# Mutating a minibinder against a bacterial HIT domain-containing protein

The target is a bacterial HIT domain-containing protein.

Target sequence: MTSATCYACRLTAGDDPLPGGRIWATDHWVVEHCTGPLGVGALIVKPFRHCLYLGDLTPDEAQELGPLLQHVSQTVQELTQADQVYACLWSHGNWQPVHIHFVVQPVHNEMQHTYPKQGPALQTAMFQDRIFPDADAVEAFCREARQRLALNP

Starting binder sequence: GRKLRPFFYFPPNDSDDFPIVIWAEIPLPEEDADNITEEQAEELARKVAEEKRPPGLTLESLDVQFKD

In silico complex, binder last:
Amino acid sequence: MTSATCYACRLTAGDDPLPGGRIWATDHWVVEHCTGPLGVGALIVKPFRHCLYLGDLTPDEAQELGPLLQHVSQTVQELTQADQVYACLWSHGNWQPVHIHFVVQPVHNEMQHTYPKQGPALQTAMFQDRIFPDADAVEAFCREARQRLALNP
Amino acid sequence: GRKLRPFFYFPPNDSDDFPIVIWAEIPLPEEDADNITEEQAEELARKVAEEKRPPGLTLESLDVQFKD
């Protein structure tokens, strides 16, 4: 996938809208809400650069990632009171490499009553069920996440 | 002004792959905002979905949310 057709790049450039807008950015990474049907509080952590492989991160990009994922995961856990927070990189679509992104997803134990699955199987079931988050709820979450991340950079 | 805020669902070619979901905001002209039908809103959203469509994928479904 080239940068010209990349949805992640269009979102980063401000060419396409984001529900709730950009949440956070470092020198090399962007945090925003996931558009997929993974519930309110599922966040994306992706590099600014159109990068197709985790192994192609520059040293500066790689150095920022650990602390950023830790802070984003903690923020999601605190704001959602999730029982677990997944951090997954499945950046392979239609058998092509895509702009890499981590999905930081809150998981509540009560989800087992709707989806008696966990891990990748839970994510697949949620995508197939197609219950998209309420965009107003996403906006409210993004405001809170933005404030929380700014206090504990 | 009133807006449409659709989620566009573009399914995988492989059933085990994740779909691409694109979100959009579509402002409505003032003369149409209070009178637009669900069918008209969906038709407008589908035109935007075609502009946004990832290469090689087809729109399967959409979820149109309104914002006043």

Every structure and every effect on binding described here is a computational prediction, not a measurement.

## Candidate 1

P19→M is predicted to be severely damaging. In the starting design, this binder loop proline rests against target F127, and with methionine the binder can no longer be placed reliably. The longer side chain may not fit beside the aromatic ring. The starting design remains the parent.

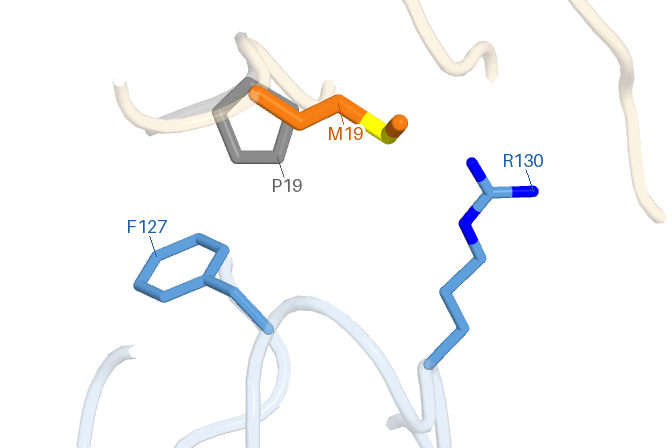
P19→M beside target F127 and R130, with the old side chain in gray, the new one in orange and target residues in blue. These views use one predicted model apiece and draw its polar contacts as dashes; the text follows the consensus of the predictions, so the two can differ.

## Candidate 2

With W23→S and K52→P, predicted affinity is far lower, and no dependable complex emerges. Binder W23, on strand 2, makes a backbone hydrogen bond to target Y7 and lies against target P17, L18 and P19. Binder K52, on helix 2, forms a salt bridge with target D16. Serine gives up the broad indole surface, while proline removes the charge and may distort the helix, so either could be responsible.

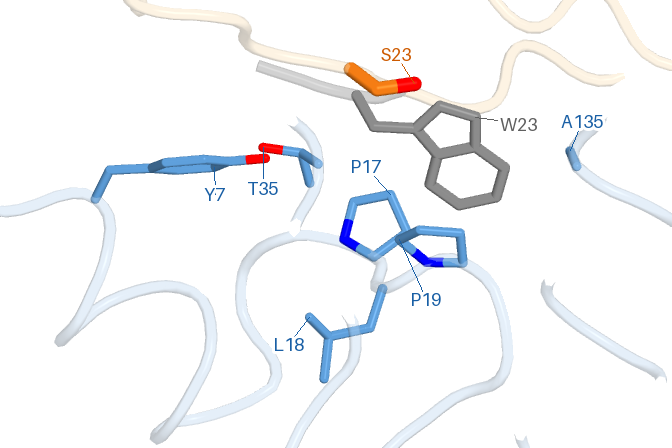
W23→S, overlaid on the parent's pose, near target Y7, P17, L18 and P19.

## Candidate 3

D17→T, F18→Y and E60→Q together are predicted to impair binding greatly, leaving the binder's position uncertain. All three sit in binder loops. D17 only grazes target N94 and W95, but F18 nestles against target W90, Q123 and F127, and E60 pairs with target R130. Burying a hydroxyl in a largely aromatic site or neutralizing the salt bridge could each be costly.

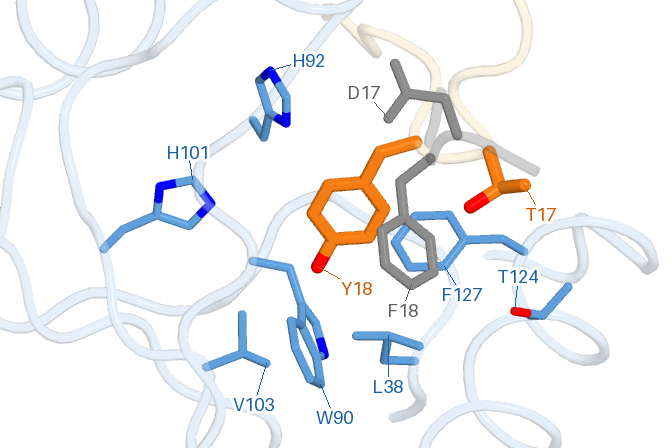
F18→Y and D17→T, with target W90, H92, T124 and F127.

## Candidate 4

Computed binding goes up with F7→Y and E38→K, and this design becomes the parent. On binder strand 1, tyrosine keeps the phenylalanine's packing against target T35, F132 and P133 and adds a hydrogen bond to the P133 backbone. Target R130 also trades a hydrogen bond with binder Y9 for one with binder S61.

Binder position 38, on helix 2, has no lasting target contact before or after. The new hydroxyl is therefore the more obvious explanation, although the pair of mutations leaves its contribution unproven.

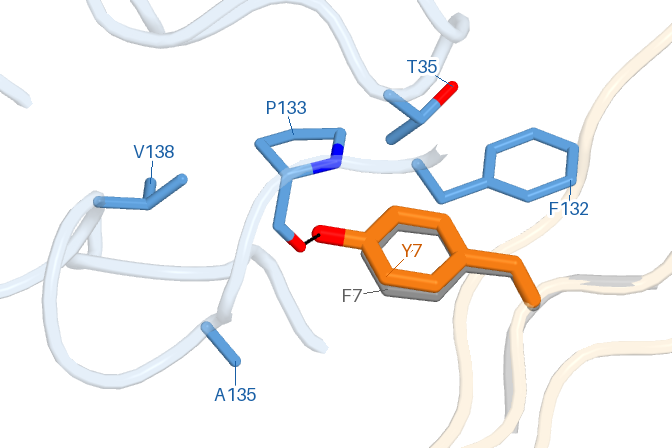
F7→Y against target T35, F132 and P133.

## Candidate 5

F18→R with E25→M sends computed binding sharply down, and the model finds no convincing arrangement. Replacing binder E25 removes a negative charge close to target E139, which ought to ease repulsion. Arginine, however, brings a charge to the site lined by target W90 and F127. That mismatch seems the likelier problem, though the methionine cannot be cleared.

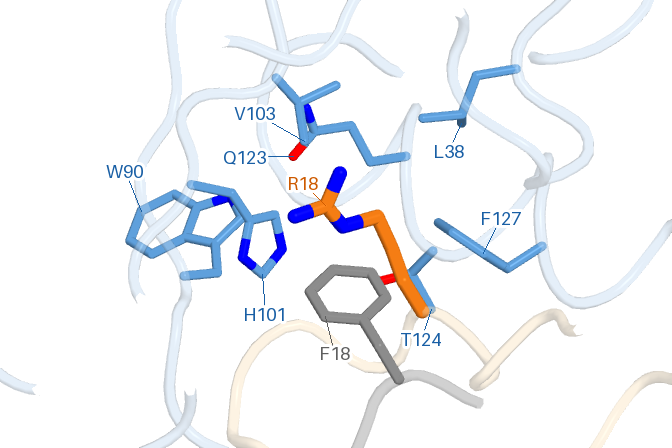
F18→R, superimposed on the parent's pose, near target W90, Q123 and F127.

## Candidate 6

For F18→L, W23→F and D63→N combined, predicted affinity is lower. Binder L18 still reaches target W90 but loses Q123 and F127. Binder F23 keeps the backbone bond to target Y7 and the packing on target P17, L18 and P19, while exchanging T35 for A135. Binder N63 touches target F132 as the aspartate does, and binder E60 stops packing against target R130. Smaller side chains at 18 and 23 may fill their sites less well, but this candidate cannot separate the effects.

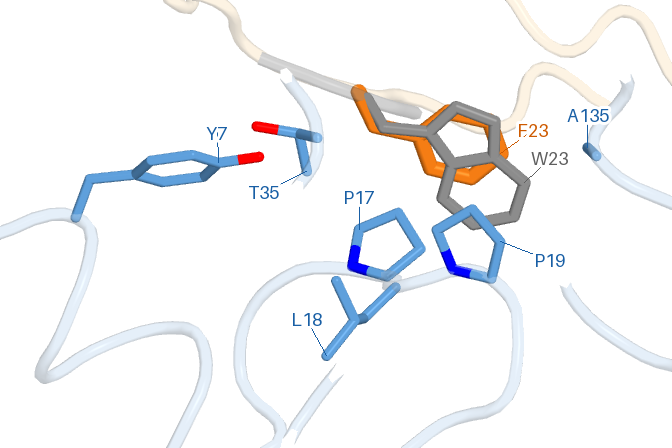
W23→F among target Y7, P17, L18, P19, T35 and A135.

## Candidate 7

Y7→T, Y9→L and E60→Y are predicted to be very damaging as a set. Binder T7 retains only target F132, losing T35 and P133. Binder L9 still lies against target R130 and F132 but cannot supply tyrosine's hydrogen bond to the F127 backbone. Binder Y60 offers R130 a hydrogen bond in place of a salt bridge. Binder V21 also loses F132, and binder S61 its bond to R130, suggesting that the whole patch loosens.

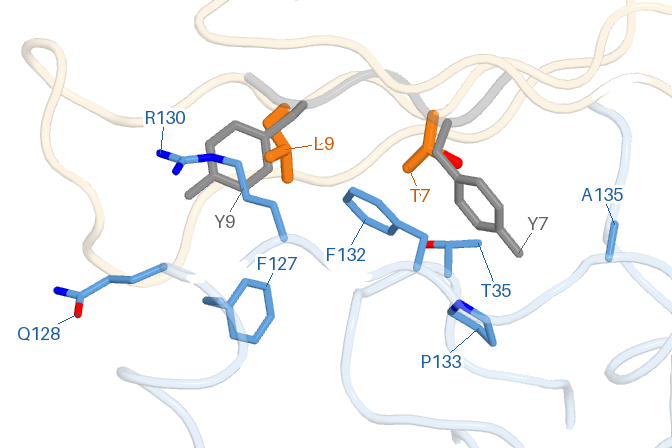
Y7→T and Y9→L facing target T35, F127, R130, F132 and P133.

## Candidate 8

F18→L, L62→A and D63→N are predicted to improve binding, and all three pass into the new parent. Binder L18 now touches target F127 but not W90 or Q123, and binder N63 stays against target F132. Binder loop position 62 has no persistent target contact with either side chain, and the neighboring S61 loses its hydrogen bond to target R130.

These contacts do not explain the gain. Candidate 6 shares the same parent and the mutations at 18 and 63, so the difference between them lies in keeping W23, introducing A62, or both.

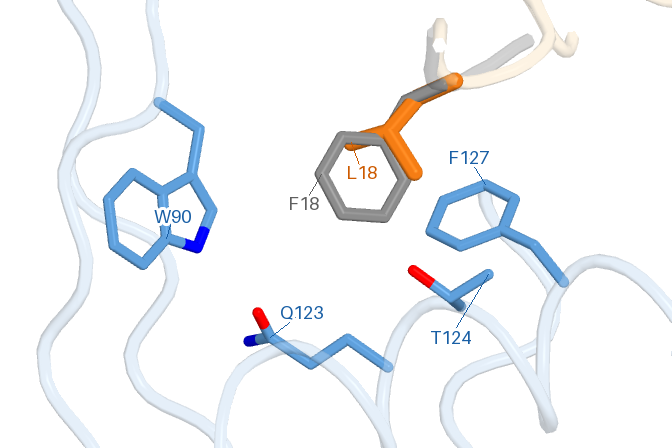
F18→L beside target W90, Q123, T124 and F127.

## Candidate 9

After D17→E, E25→L and N63→S, computed binding goes down steeply. Yet binder E17 extends its hydrogen bonding from target N94 to W95 as well, binder L25 exchanges the like charge near target E139 for packing on target P17, and binder S63 still meets target F132. The contacts look favorable and leave the loss unexplained.

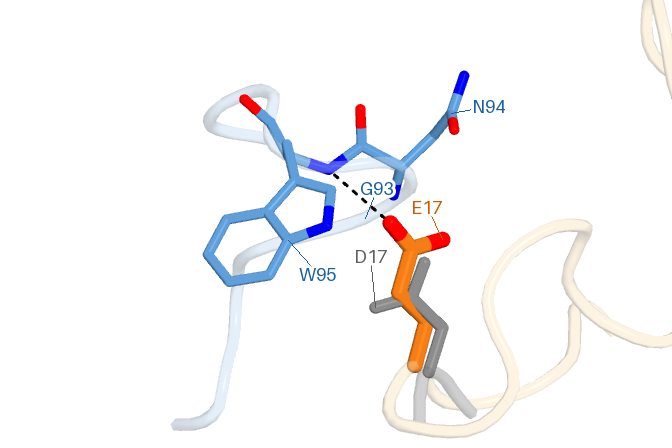
D17→E next to target G93, N94 and W95.

## Candidate 10

P19→G on its own is predicted to be advantageous and is carried forward. Glycine hardly reaches target F127, where the proline packs, but its neighbors adjust. Binder Y9 now leans on F127, binder L18 gains target Q123, and binder N13 makes a backbone hydrogen bond to target N94. In exchange, Y9 gives up its bond to the F127 backbone and its contact with target F132, and binder E60 loses its packing on target R130 while keeping the salt bridge.

Removing the proline ring plausibly gives the loop room and freedom to settle against the target.

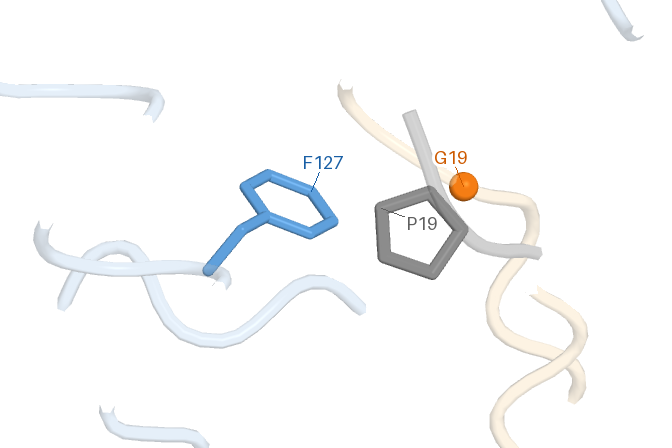
P19→G beside target F127.

## Candidate 11

Predicted affinity is much lower with G19→L, and the binding mode becomes uncertain. Leucine puts a branched side chain where the parent's glycine just brushes target F127. Together with the methionine in candidate 1, this suggests that binder position 19 has little room: compact proline fits, glycine does better, and longer hydrophobic side chains interfere.

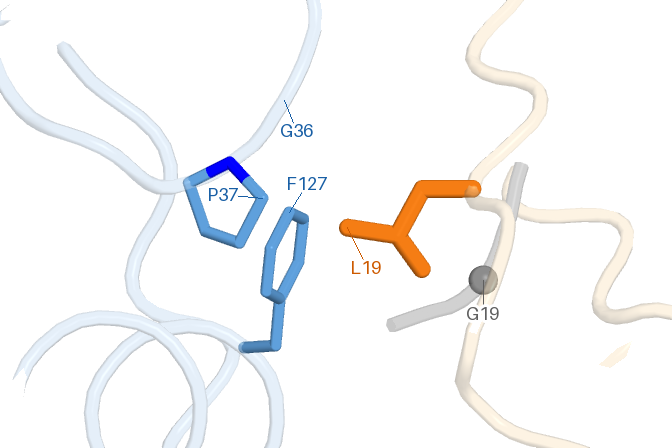
G19→L near target G36, P37 and F127.

## Candidate 12

W23→F, now alone, is predicted to impair binding severely. Phenylalanine preserves the backbone bond to target Y7 and the contacts with target P17, L18, P19 and A135. Binder N13 loses its backbone bond to target N94, while binder Y9, E25 and K67 gain contacts with target F132, P17 and E139, respectively.

Little here explains so large a drop, although the smaller ring may cover the same residues less fully. The result also makes W23→F a likely contributor to the loss in candidate 6.

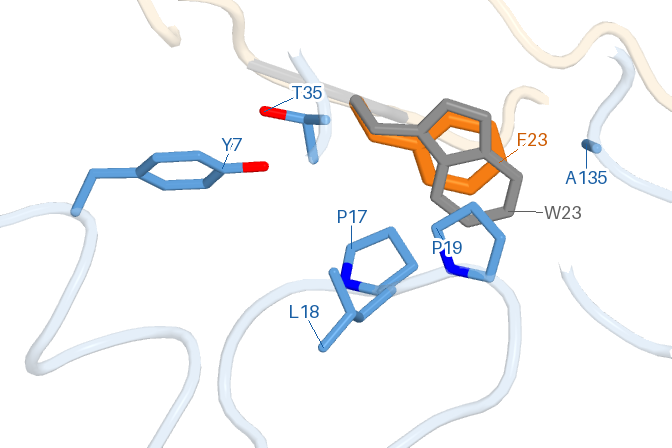
W23→F against target Y7, P17, L18, P19 and A135.

## Candidate 13

N13→A is predicted to be tolerated, with essentially no change, and the parent is kept. Alanine in this binder loop loses the backbone hydrogen bond and most of the contact with target N94. Binder L57 also leaves N94, and binder L18 leaves target Q123. These contacts appear dispensable, which argues against the N94 bond being the main source of the gain in candidate 10.

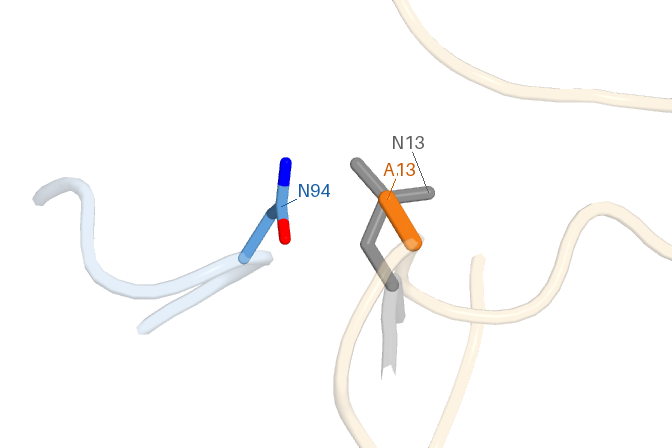
N13→A beside target N94.

## Candidate 14

Combining Y7→R, L57→N and S61→W drives computed binding far down. Binder R7 keeps target F132 and the bond to the P133 backbone, but no longer packs against T35 or P133. Binder N57 hydrogen-bonds to target N94, and binder W61 gains F132 as binder N63 loses it.

Binder W23 also shifts from target P17 and L18 toward T35, and binder D16 gains a backbone bond to target T124. The new contacts may be poor compensation for disturbed packing at binder positions 7 and 23.

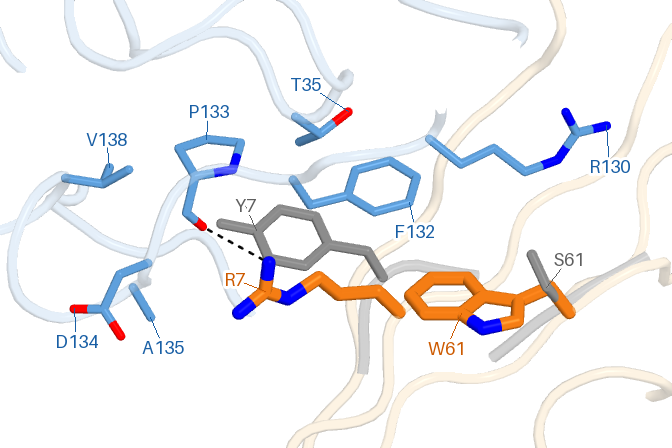
Y7→R and S61→W around target T35, R130, F132 and P133.

## Candidate 15

The pair Y7→M and Y9→F is predicted to be highly damaging and yields no trustworthy complex. In the parent, binder Y7 covers target T35, F132 and P133, while binder Y9 lies against target F127 and R130. Methionine lacks both the ring and the hydroxyl that bonds to P133. Phenylalanine removes only a hydroxyl and looks milder, but its share of the loss is unknown.

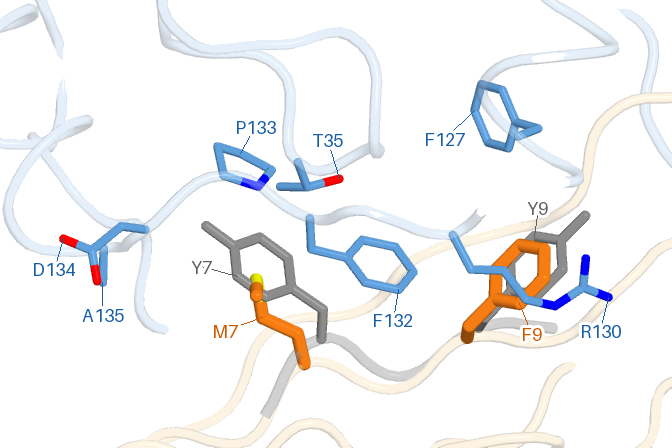
Y7→M and Y9→F with target T35, F127, R130, F132 and P133.

## Candidate 16

D16→E and V21→L leave predicted affinity far lower, with no well-defined placement. Binder D16 only skims target T124 and Q128. Binder V21, on strand 2, makes a backbone hydrogen bond to target T35 and fits against T35, G36 and F132. A longer side chain there could push the strand out of bonding range, although an effect of the glutamate cannot be excluded.

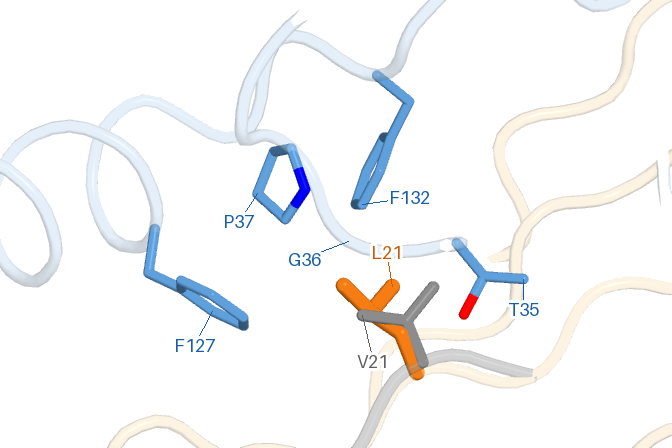
V21→L near target T35, G36, P37 and F132.

## Candidate 17

Computed binding falls heavily with W23→N, and the binder has no reliable position on the target. A small polar amide is a poor substitute for an indole spread across target P17, L18, P19 and A135. As with phenylalanine, the result suggests that this site needs a broad nonpolar face.

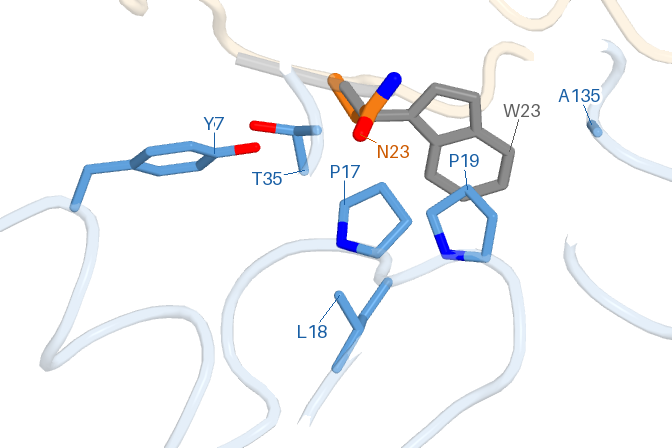
W23→N among target Y7, P17, L18, P19 and A135.

## Candidate 18

N13→L, W23→R and G56→A are predicted to impair binding greatly, again without a credible complex. In the parent, binder N13 contacts target N94 and binder G56 scarcely reaches it. Arginine at 23 is long, but it puts a flexible, charged group on the target's proline and leucine patch. Earlier losses at this position make it the leading suspect, though the loop mutations may contribute.

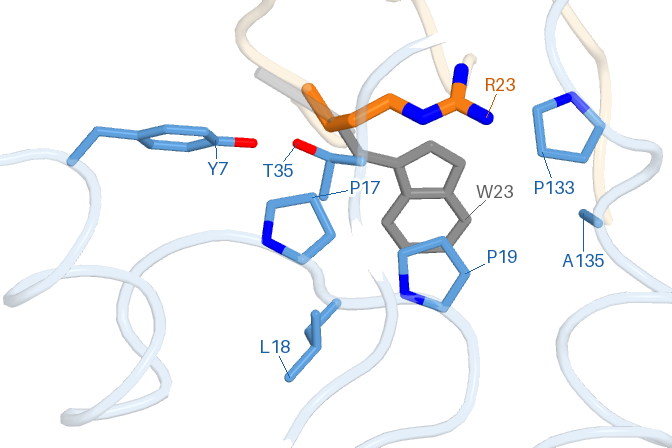
W23→R near target Y7, P17, L18, P19 and A135.

## The best design and what the target wants

Candidate 10 is the best design, with far higher predicted affinity than the start and a confidently modelled interface. It carries F7→Y, F18→L, P19→G, E38→K, L62→A and D63→N.

Final binder sequence: GRKLRPYFYFPPNDSDDLGIVIWAEIPLPEEDADNITKEQAEELARKVAEEKRPPGLTLESANVQFKD

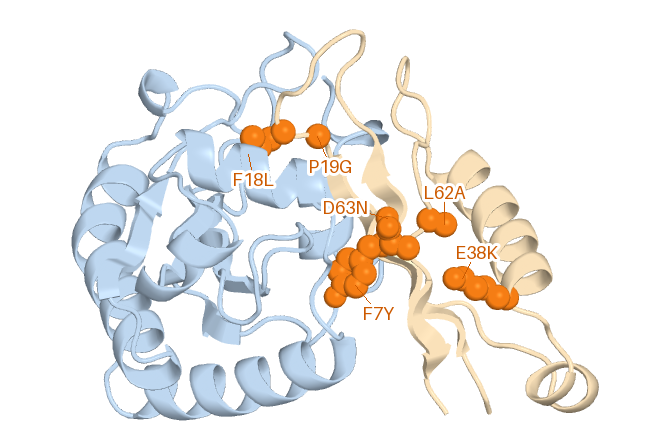
The whole final complex, with the target in pale blue, the binder in pale orange and side chains that differ from the start as orange spheres.

The predictions favor aromatic side chains on the binder's first two strands. The clearest preference is tryptophan at 23, against target P17, L18 and P19, where even phenylalanine is costly. Tyrosine at binder position 7 packs against target T35, F132 and P133 and bonds to the P133 backbone, while binder Y9 meets target F127 and R130. Binder V21 provides a compact fit beside the backbone bond to target T35. The evidence for 7, 9 and 21 comes only from combined mutations.

In the binder loop facing target F127, the predictions favor glycine at 19 and a nonpolar residue, leucine or phenylalanine, at 18. Binder position 13 accepts alanine. The best design also keeps salt bridges from binder R5 to target D136 and E139, binder K67 to target D136, binder K52 to target D16, and binder E60 to target R130, though none is tested alone.

The predictions argue most directly against bulk at binder position 19 and against replacing W23. More tentatively, they disfavor losing the ring at 7, enlarging 21, or bringing a hydroxyl or a charge to 18.